The target was a YdhG-like domain-containing protein, with the sequence: MKEKITYSSIDEYIAACTPEVQDVLQTLRKVIQESAPDAKEKISYQMPTFELHGNLVHFAAFKKHIGFYPAPSGIEAFQEEVKEYHKSKGTLQFPLDKPLPYDLISRIVKYRVASNIEKAEAKSKKKS

The starting antibody Fv, numbered sequentially along each chain, was: VH: QITLKESGPTLVKPTQTLTLTCTFSGFSLSTFLMELSWIRQPPGKALEWLASIWYDDRKYNNPSLKSRLTVTKDTSKNQVVLTMTNMDPVDTATYYCARTGYTDDGYLGLDIWGQGTLVTVSS VL: DIQMTQSPSSLSTSVGDRVTITCRASQDIVFFLAWYQQKPGKAPKLLIYAANKLQSGVASRFSGSGSGTDFTFTISSLQPEDVATYFCQQDFDFSMTFGQGTKLEIK

The predicted pose of the binder on its target:
């Protein structure tokens, strides 16, 4: 008998992790919240997700790393600085045996905020 | 307007080398995360990925065929070339080129495909 | 390498029915999964990307769900023009793997 685990909130997701990972995820969550104060929390793909005029960023815990998904445009804008973490197409992987680069993460999130707002404003002007 | 078109021989004898060219327009293969891929489909069968070449010239081949495949690009001609050695009748298939690029919301997908070219391998 | 197991291999059902096709990855591919429709003699057409995002110009009766290793493609109400073969495809790392396809027919 297989059981499908579903999360309804970032709180539930984090609570299901080990205590050490919980601390990392709560710190990451706080950094994102401070960088995107108008973003709303949700779950997408069974992962913690922030949205602001659409999906902003996702993150998830894996056995040896944190996966961070700031969309390809968020990676493109910071190519040189994220090079060591860019281990798959639209994904940054932060090893759990090292401190996460929170200053870099904050700058990526702020870029994504500005990008989503700009796109949303452009759509409103076309409709006006 | 974005287009891809496969060109090359439609009939190849066993043991010969197949060379196919994908000519594209309307985008640059030098754009971040842009990828062009070769995919084939034997008549009535599943799609099979062959090889990909990326914006930064990294190349990836299907492991089951890796020693037979070479992919190169010429950005000045907007062309990607697939070379496949030692052709056999089981390699008879429609060969497609397709690109991976950003979708409208910034995610990736094989959003543009060529029309495909049928290559028959027979004596 | 990442193997994709698609089920069923063929399906015959009636217009208006709900159609469900599944795809299972041999390892966690997060959400890097796409669904394609292919009609005879034509190139595949992207329908769903990033597991659940509908490609521009694709009818809303098509949808995708899932993450990790288990993914589902759904046609909420089958139409005659939906007769085709459907493929899933992983794009997680720098390789690609397609499911073997599901041939969809109308009874």

All structures, and all verdicts on whether binding rose, fell or held, came from computation rather than measurement.

The first round combined VL F31Y and F94L. VL Phe31 lay against target Tyr45, Met47 and Tyr69, and VL Phe94 against target Ser88 and Lys89. Computed binding went down, and the starting design remained the baseline. The binder shifted, the new tyrosine lost target Tyr69, and the leucine only grazed target Lys87 and Ser88. Poorer packing at either site could have been responsible.

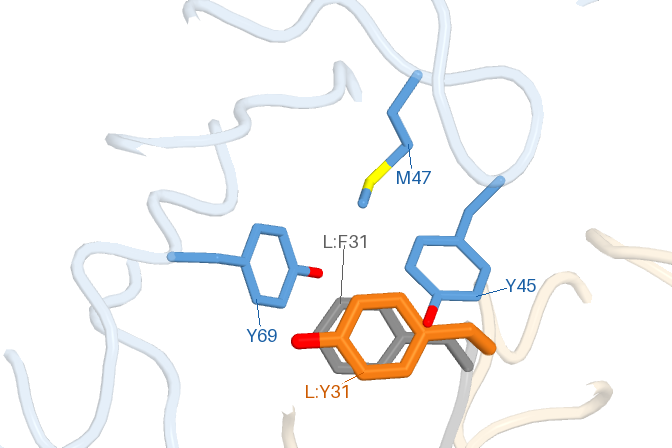
VL F31Y beside target Tyr45, Met47 and Tyr69, with the old side chain gray, the new one orange and target residues blue. Each close-up shows one of several predicted models, with close polar atoms joined by dashes; the text follows the consensus of the predictions, so the two can differ.

Round two, VL D93E, lengthened an acidic residue that only brushed target Lys89. Predicted binding was essentially unchanged, and the replacement was not kept. The glutamate made marginal contact with target Ser88 and Gln93, suggesting that the extra reach found no useful partner.

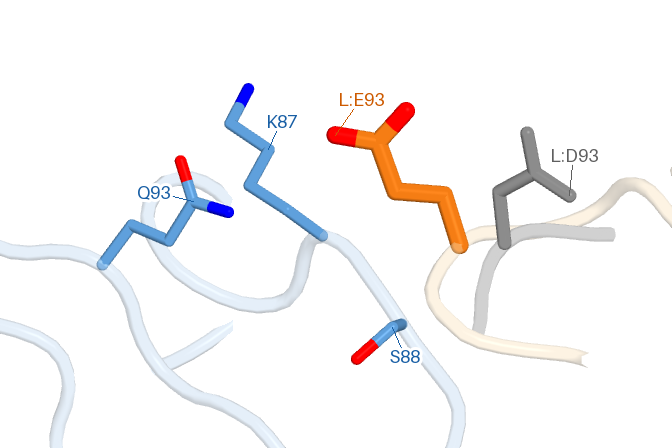
VL D93E with target Lys87, Ser88 and Gln93.

In round three, VL V30I enlarged a valine resting on target Met47, Phe62 and Tyr69. This was predicted to weaken binding, and valine stayed. Isoleucine kept the same partners, but contacts rearranged elsewhere, with VH Leu108 leaving target Pro72 and Lys89. The added bulk may have altered how the Fv was seated.

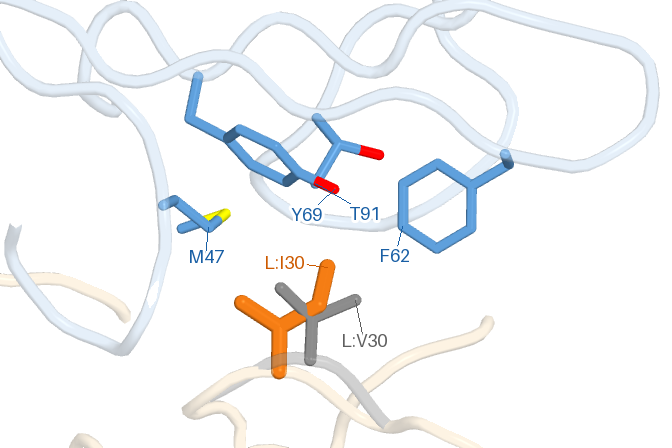
VL V30I with target Met47, Phe62, Tyr69 and Thr91.

Round four paired VL F31I, at the ring lying on target Tyr45, Met47 and Tyr69, with VL S95E, at a serine that scarcely reached target Lys89. Computed binding fell, and both were dropped. In a shifted pose, isoleucine retained only target Tyr45, while glutamate found no stable partner. Losing the broad aromatic face was a plausible cause, though the new charge could also have mattered.

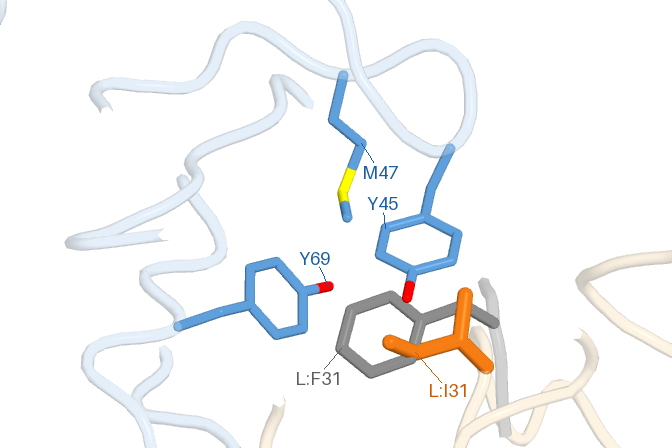
VL F31I with target Tyr45, Met47 and Tyr69.

Round five introduced VH L33I and VL F94G. The leucine had contacted target Pro72, and the phenylalanine target Ser88 and Lys89. Modelled binding held level, so the baseline stood. Glycine hardly touched the target, but the isoleucine now met target His86 and Lys89, and VH Trp54, Arg58 and Thr100 gained contacts on that same loop. These gains may have offset the missing ring.

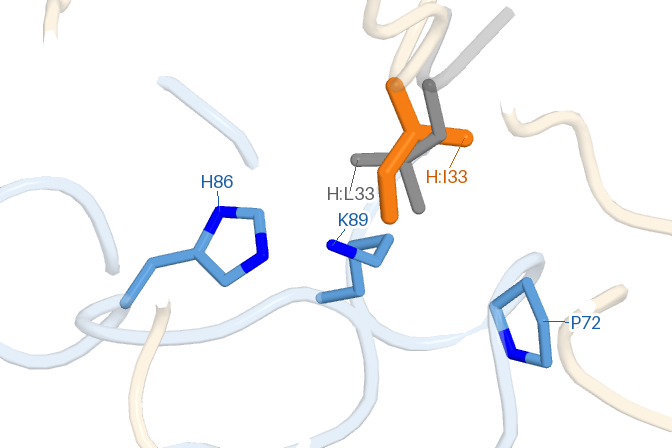
VH L33I with target Pro72, His86 and Lys89.

Round six made VH D104Y in CDR-H3, where the aspartate had no persistent target contact. Computed binding went up, and this design became the baseline. The backbone of VH Tyr104 hydrogen-bonded to target Ser73, while the residue packed against target Ser73, Ser115, Asn116 and Lys119 and formed hydrogen bonds with Arg112 and Asn116. Nearby, VH Tyr107 exchanged target His58 for Pro72 and Lys89. Aspartate is costly to strip of water, so replacing it may have let the loop settle against the target's helices.

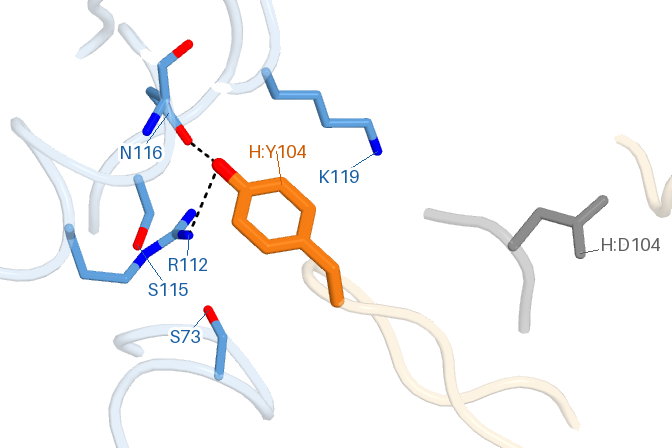
VH D104Y with target Ser73, Arg112, Ser115, Asn116 and Lys119, the old binder overlaid on the new pose.

Round seven combined VH D105Y with VL F31I. The aspartate had lightly touched target Ala71, Pro72 and Arg112, and the phenylalanine had covered target Tyr45, Met47 and Tyr69. The pair was predicted to weaken binding greatly and was discarded. No reliable pose emerged, so contacts could neither explain the loss nor divide it between the replacements.

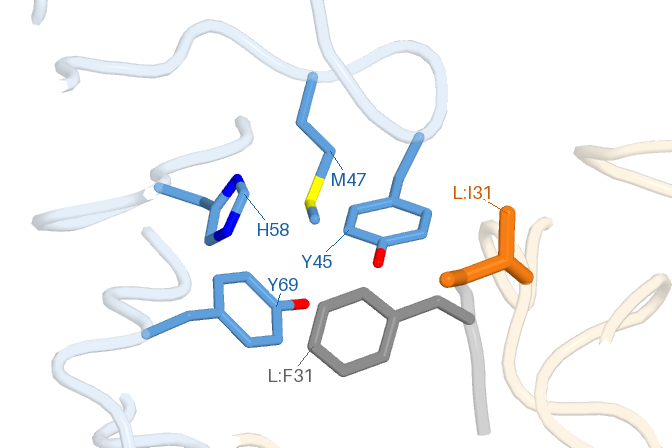
VL F31I with target Tyr45, Met47, His58 and Tyr69.

In round eight, VH Y104H replaced the tyrosine spanning target Ser73 and the helical stretch from Arg112 to Lys119. Computed binding stayed about the same, and tyrosine was retained. Histidine preserved the backbone hydrogen bonds to target Ser73 and also bonded to Ser115, while VH Asp105 gained salt bridges with target Arg112 and Lys119. The backbone attachment therefore seemed more important than the particular ring.

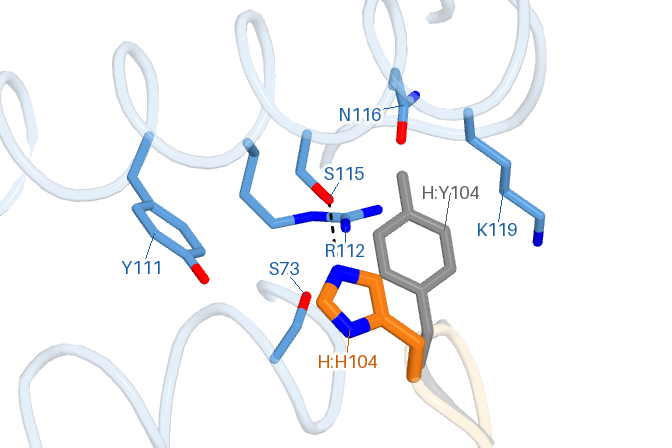
VH Y104H with target Ser73, Arg112, Ser115, Asn116 and Lys119.

Round nine joined VL F32Y and D91S. The phenylalanine had rested on target Tyr69 and Gly90, and the aspartate had formed a salt bridge with target Lys89. Computed binding went down sharply, and neither was kept. Tyrosine traded the packing for a hydrogen bond to the backbone of target Lys89; serine still touched that lysine but could not pair with its charge. Either loss might have contributed, and their effects were not separated.

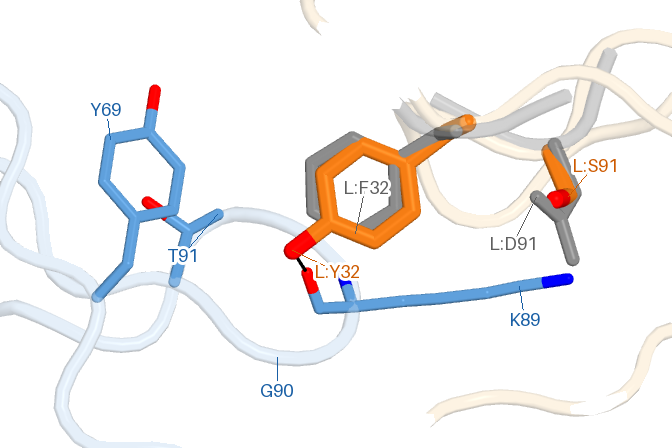
VL F32Y and D91S with target Tyr69, Lys89, Gly90 and Thr91.

Round ten tested VL F31V alone, at the ring contacting target Tyr45, Met47 and Tyr69. A large fall in predicted binding followed, leaving the baseline in place. Valine reached target Tyr45 and Gln46 but neither Met47 nor Tyr69, and VH Tyr104 lost its backbone bonds to target Ser73. The phenylalanine apparently bridged this hydrophobic patch in a way that also helped position the rest of the Fv.

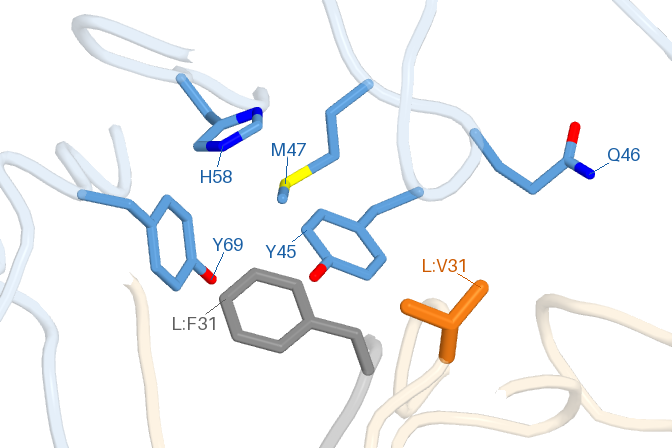
VL F31V with target Tyr45, Gln46, Met47, His58 and Tyr69.

In round eleven, VH G106S changed a CDR-H3 glycine that just grazed target Pro72. The replacement was predicted to strengthen binding and entered the baseline. Serine also only grazed that proline, and VH Tyr104 lost hydrogen bonds to target Arg112 and Asn116, so the contacts did not explain the gain. Serine allows less backbone freedom than glycine and may have steadied the loop.

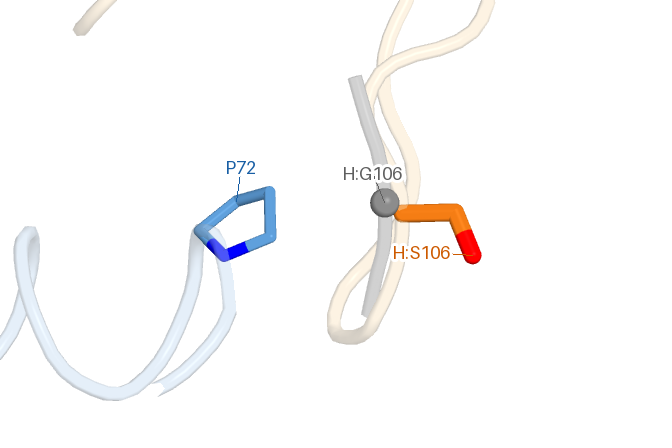
VH G106S with target Pro72.

Round twelve combined VH Y102K and VL F92Y. The tyrosine had lain on target Pro72, whereas the phenylalanine only skirted target Ser88, Lys89 and Thr91. There was no appreciable change in computed binding, and the pair was set aside. Lysine made only faint contact with target Pro72 and Glu76, while VL Tyr92 formed a main-chain hydrogen bond with the backbone of target Lys89. A loss and a gain may have cancelled.

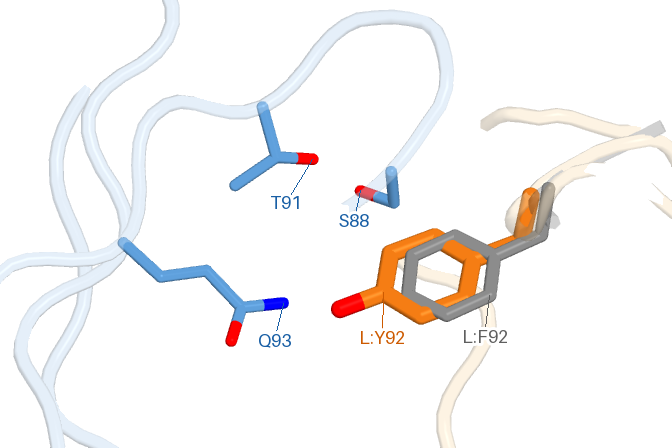
VL F92Y with target Ser88, Thr91 and Gln93.

Round thirteen, VL N52G, removed a CDR-L2 side chain that both packed against and hydrogen-bonded to target Tyr45. Computed binding went down, so asparagine remained. Glycine made no lasting contact and nothing else changed, which pointed to the local interaction with that tyrosine as the likely loss.

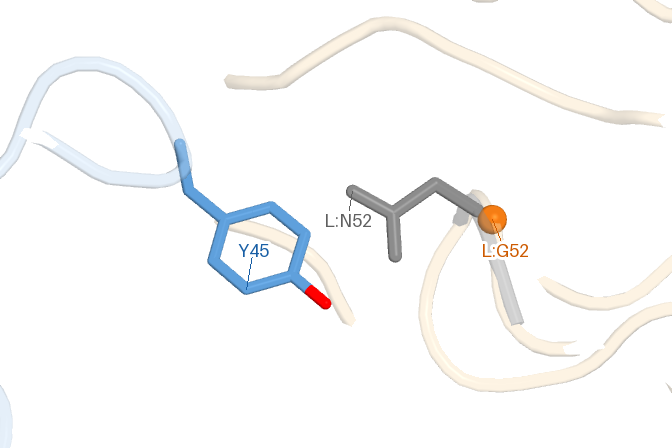
VL N52G with target Tyr45.

In round fourteen, VL V30L replaced the valine that now sat on target Met47 and Tyr69. Binding was predicted to weaken, and the baseline was kept. Leucine added target Phe62 to those partners, but neighbouring VL Phe31 lost target Tyr69. As with isoleucine, a larger side chain here seemed to disturb other contacts.

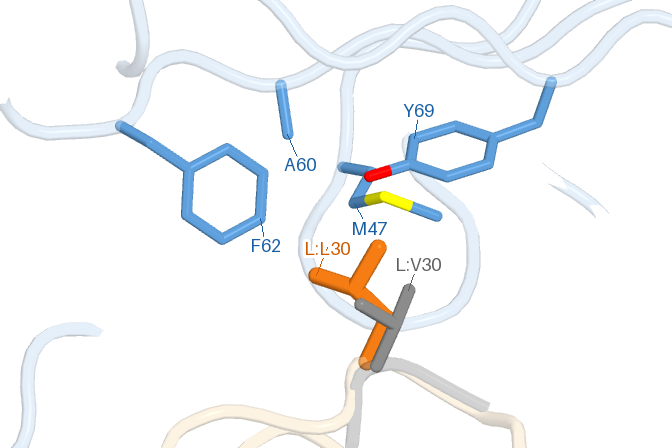
VL V30L with target Met47, Ala60, Phe62 and Tyr69.

Round fifteen paired VH T100F with VL F92Y. The threonine had scarcely touched target Lys89, and the phenylalanine had only brushed target Ser88, Lys89 and Thr91. Computed binding went up, and both replacements joined the baseline. VH Phe100 packed against target Lys89, while VL Tyr92 lay on target Ser88 and bonded, backbone to backbone, with that lysine. Closer enclosure of the lysine, whose long hydrocarbon stem suits aromatic neighbours, may have outweighed the loss of its salt bridge with VL Asp91. Neither replacement was tested alone, so the credit belonged to the pair.

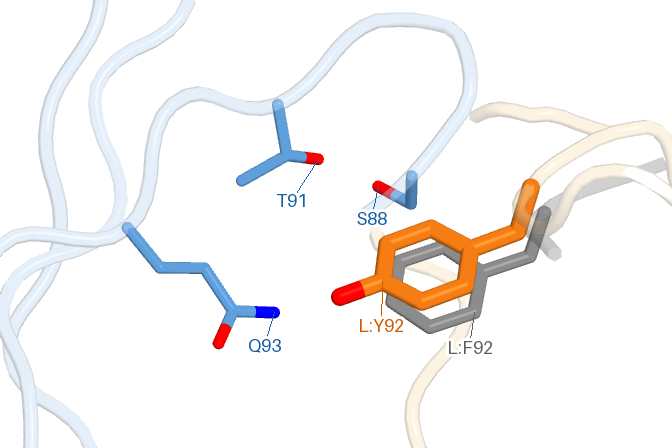
VL F92Y beside target Ser88, Thr91 and Gln93.

Round sixteen applied VH Y104H to this baseline, in which the tyrosine held target Ser73 through its backbone and leaned on target Asn116 and Lys119. Predicted binding was preserved, and the replacement was not adopted. Histidine kept the backbone bonds and packed against target Ser73 instead. A new salt bridge from VH Asp105 to target Lys119 may have compensated for the tyrosine's other contacts.

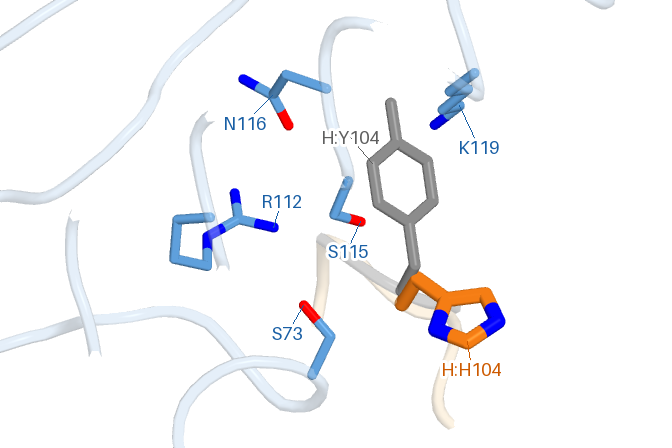
VH Y104H beside target Ser73, Arg112, Ser115, Asn116 and Lys119.

Round seventeen, VH Y104V, put a small branched residue in place of the same tyrosine, with its contacts to target Ser73, Asn116 and Lys119. Computed binding hardly moved, and the baseline stayed. Valine retained only the backbone bonds to target Ser73, and VH Asp105 again paired with target Lys119. An aromatic ring thus appeared dispensable here.

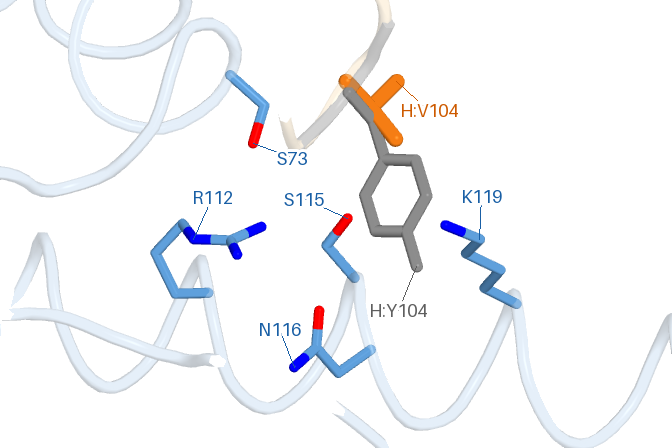
VH Y104V with target Ser73, Arg112, Ser115, Asn116 and Lys119.

The best design was that of round fifteen, which carried VH T100F, D104Y and G106S with VL F92Y and was predicted to bind far better than the start. Its sequence was: VH: QITLKESGPTLVKPTQTLTLTCTFSGFSLSTFLMELSWIRQPPGKALEWLASIWYDDRKYNNPSLKSRLTVTKDTSKNQVVLTMTNMDPVDTATYYCARFGYTYDSYLGLDIWGQGTLVTVSS VL: DIQMTQSPSSLSTSVGDRVTITCRASQDIVFFLAWYQQKPGKAPKLLIYAANKLQSGVASRFSGSGSGTDFTFTISSLQPEDVATYFCQQDYDFSMTFGQGTKLEIK

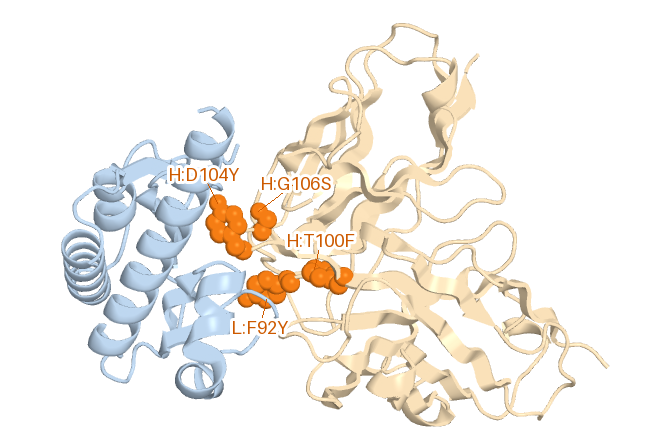
The final complex, with the target pale blue, the binder pale orange and side chains that differ from the start as orange spheres.

Taken together, the predictions favored a binder that engaged three regions of the target. On the patch formed by target Tyr45, Met47 and Tyr69, they favored a compact valine at VL 30, phenylalanine at VL 31 and a hydrogen-bonding asparagine at VL 52. Around target Lys89, they favored aromatic residues at VH 100 and VL 92 in combination, alongside the existing VH Trp54 and the salt bridge from VH Glu35, neither of which was varied. At target Pro72 and Ser73, they favored a CDR-H3 attached through its backbone, with serine over glycine at VH 106 and an uncharged residue over aspartate at VH 104, where tyrosine, histidine and valine served about equally. The changes to avoid, on this computed evidence, were enlarging VL Val30, replacing VL Phe31, removing the side chain of VL Asn52, and combining VL F32Y with D91S.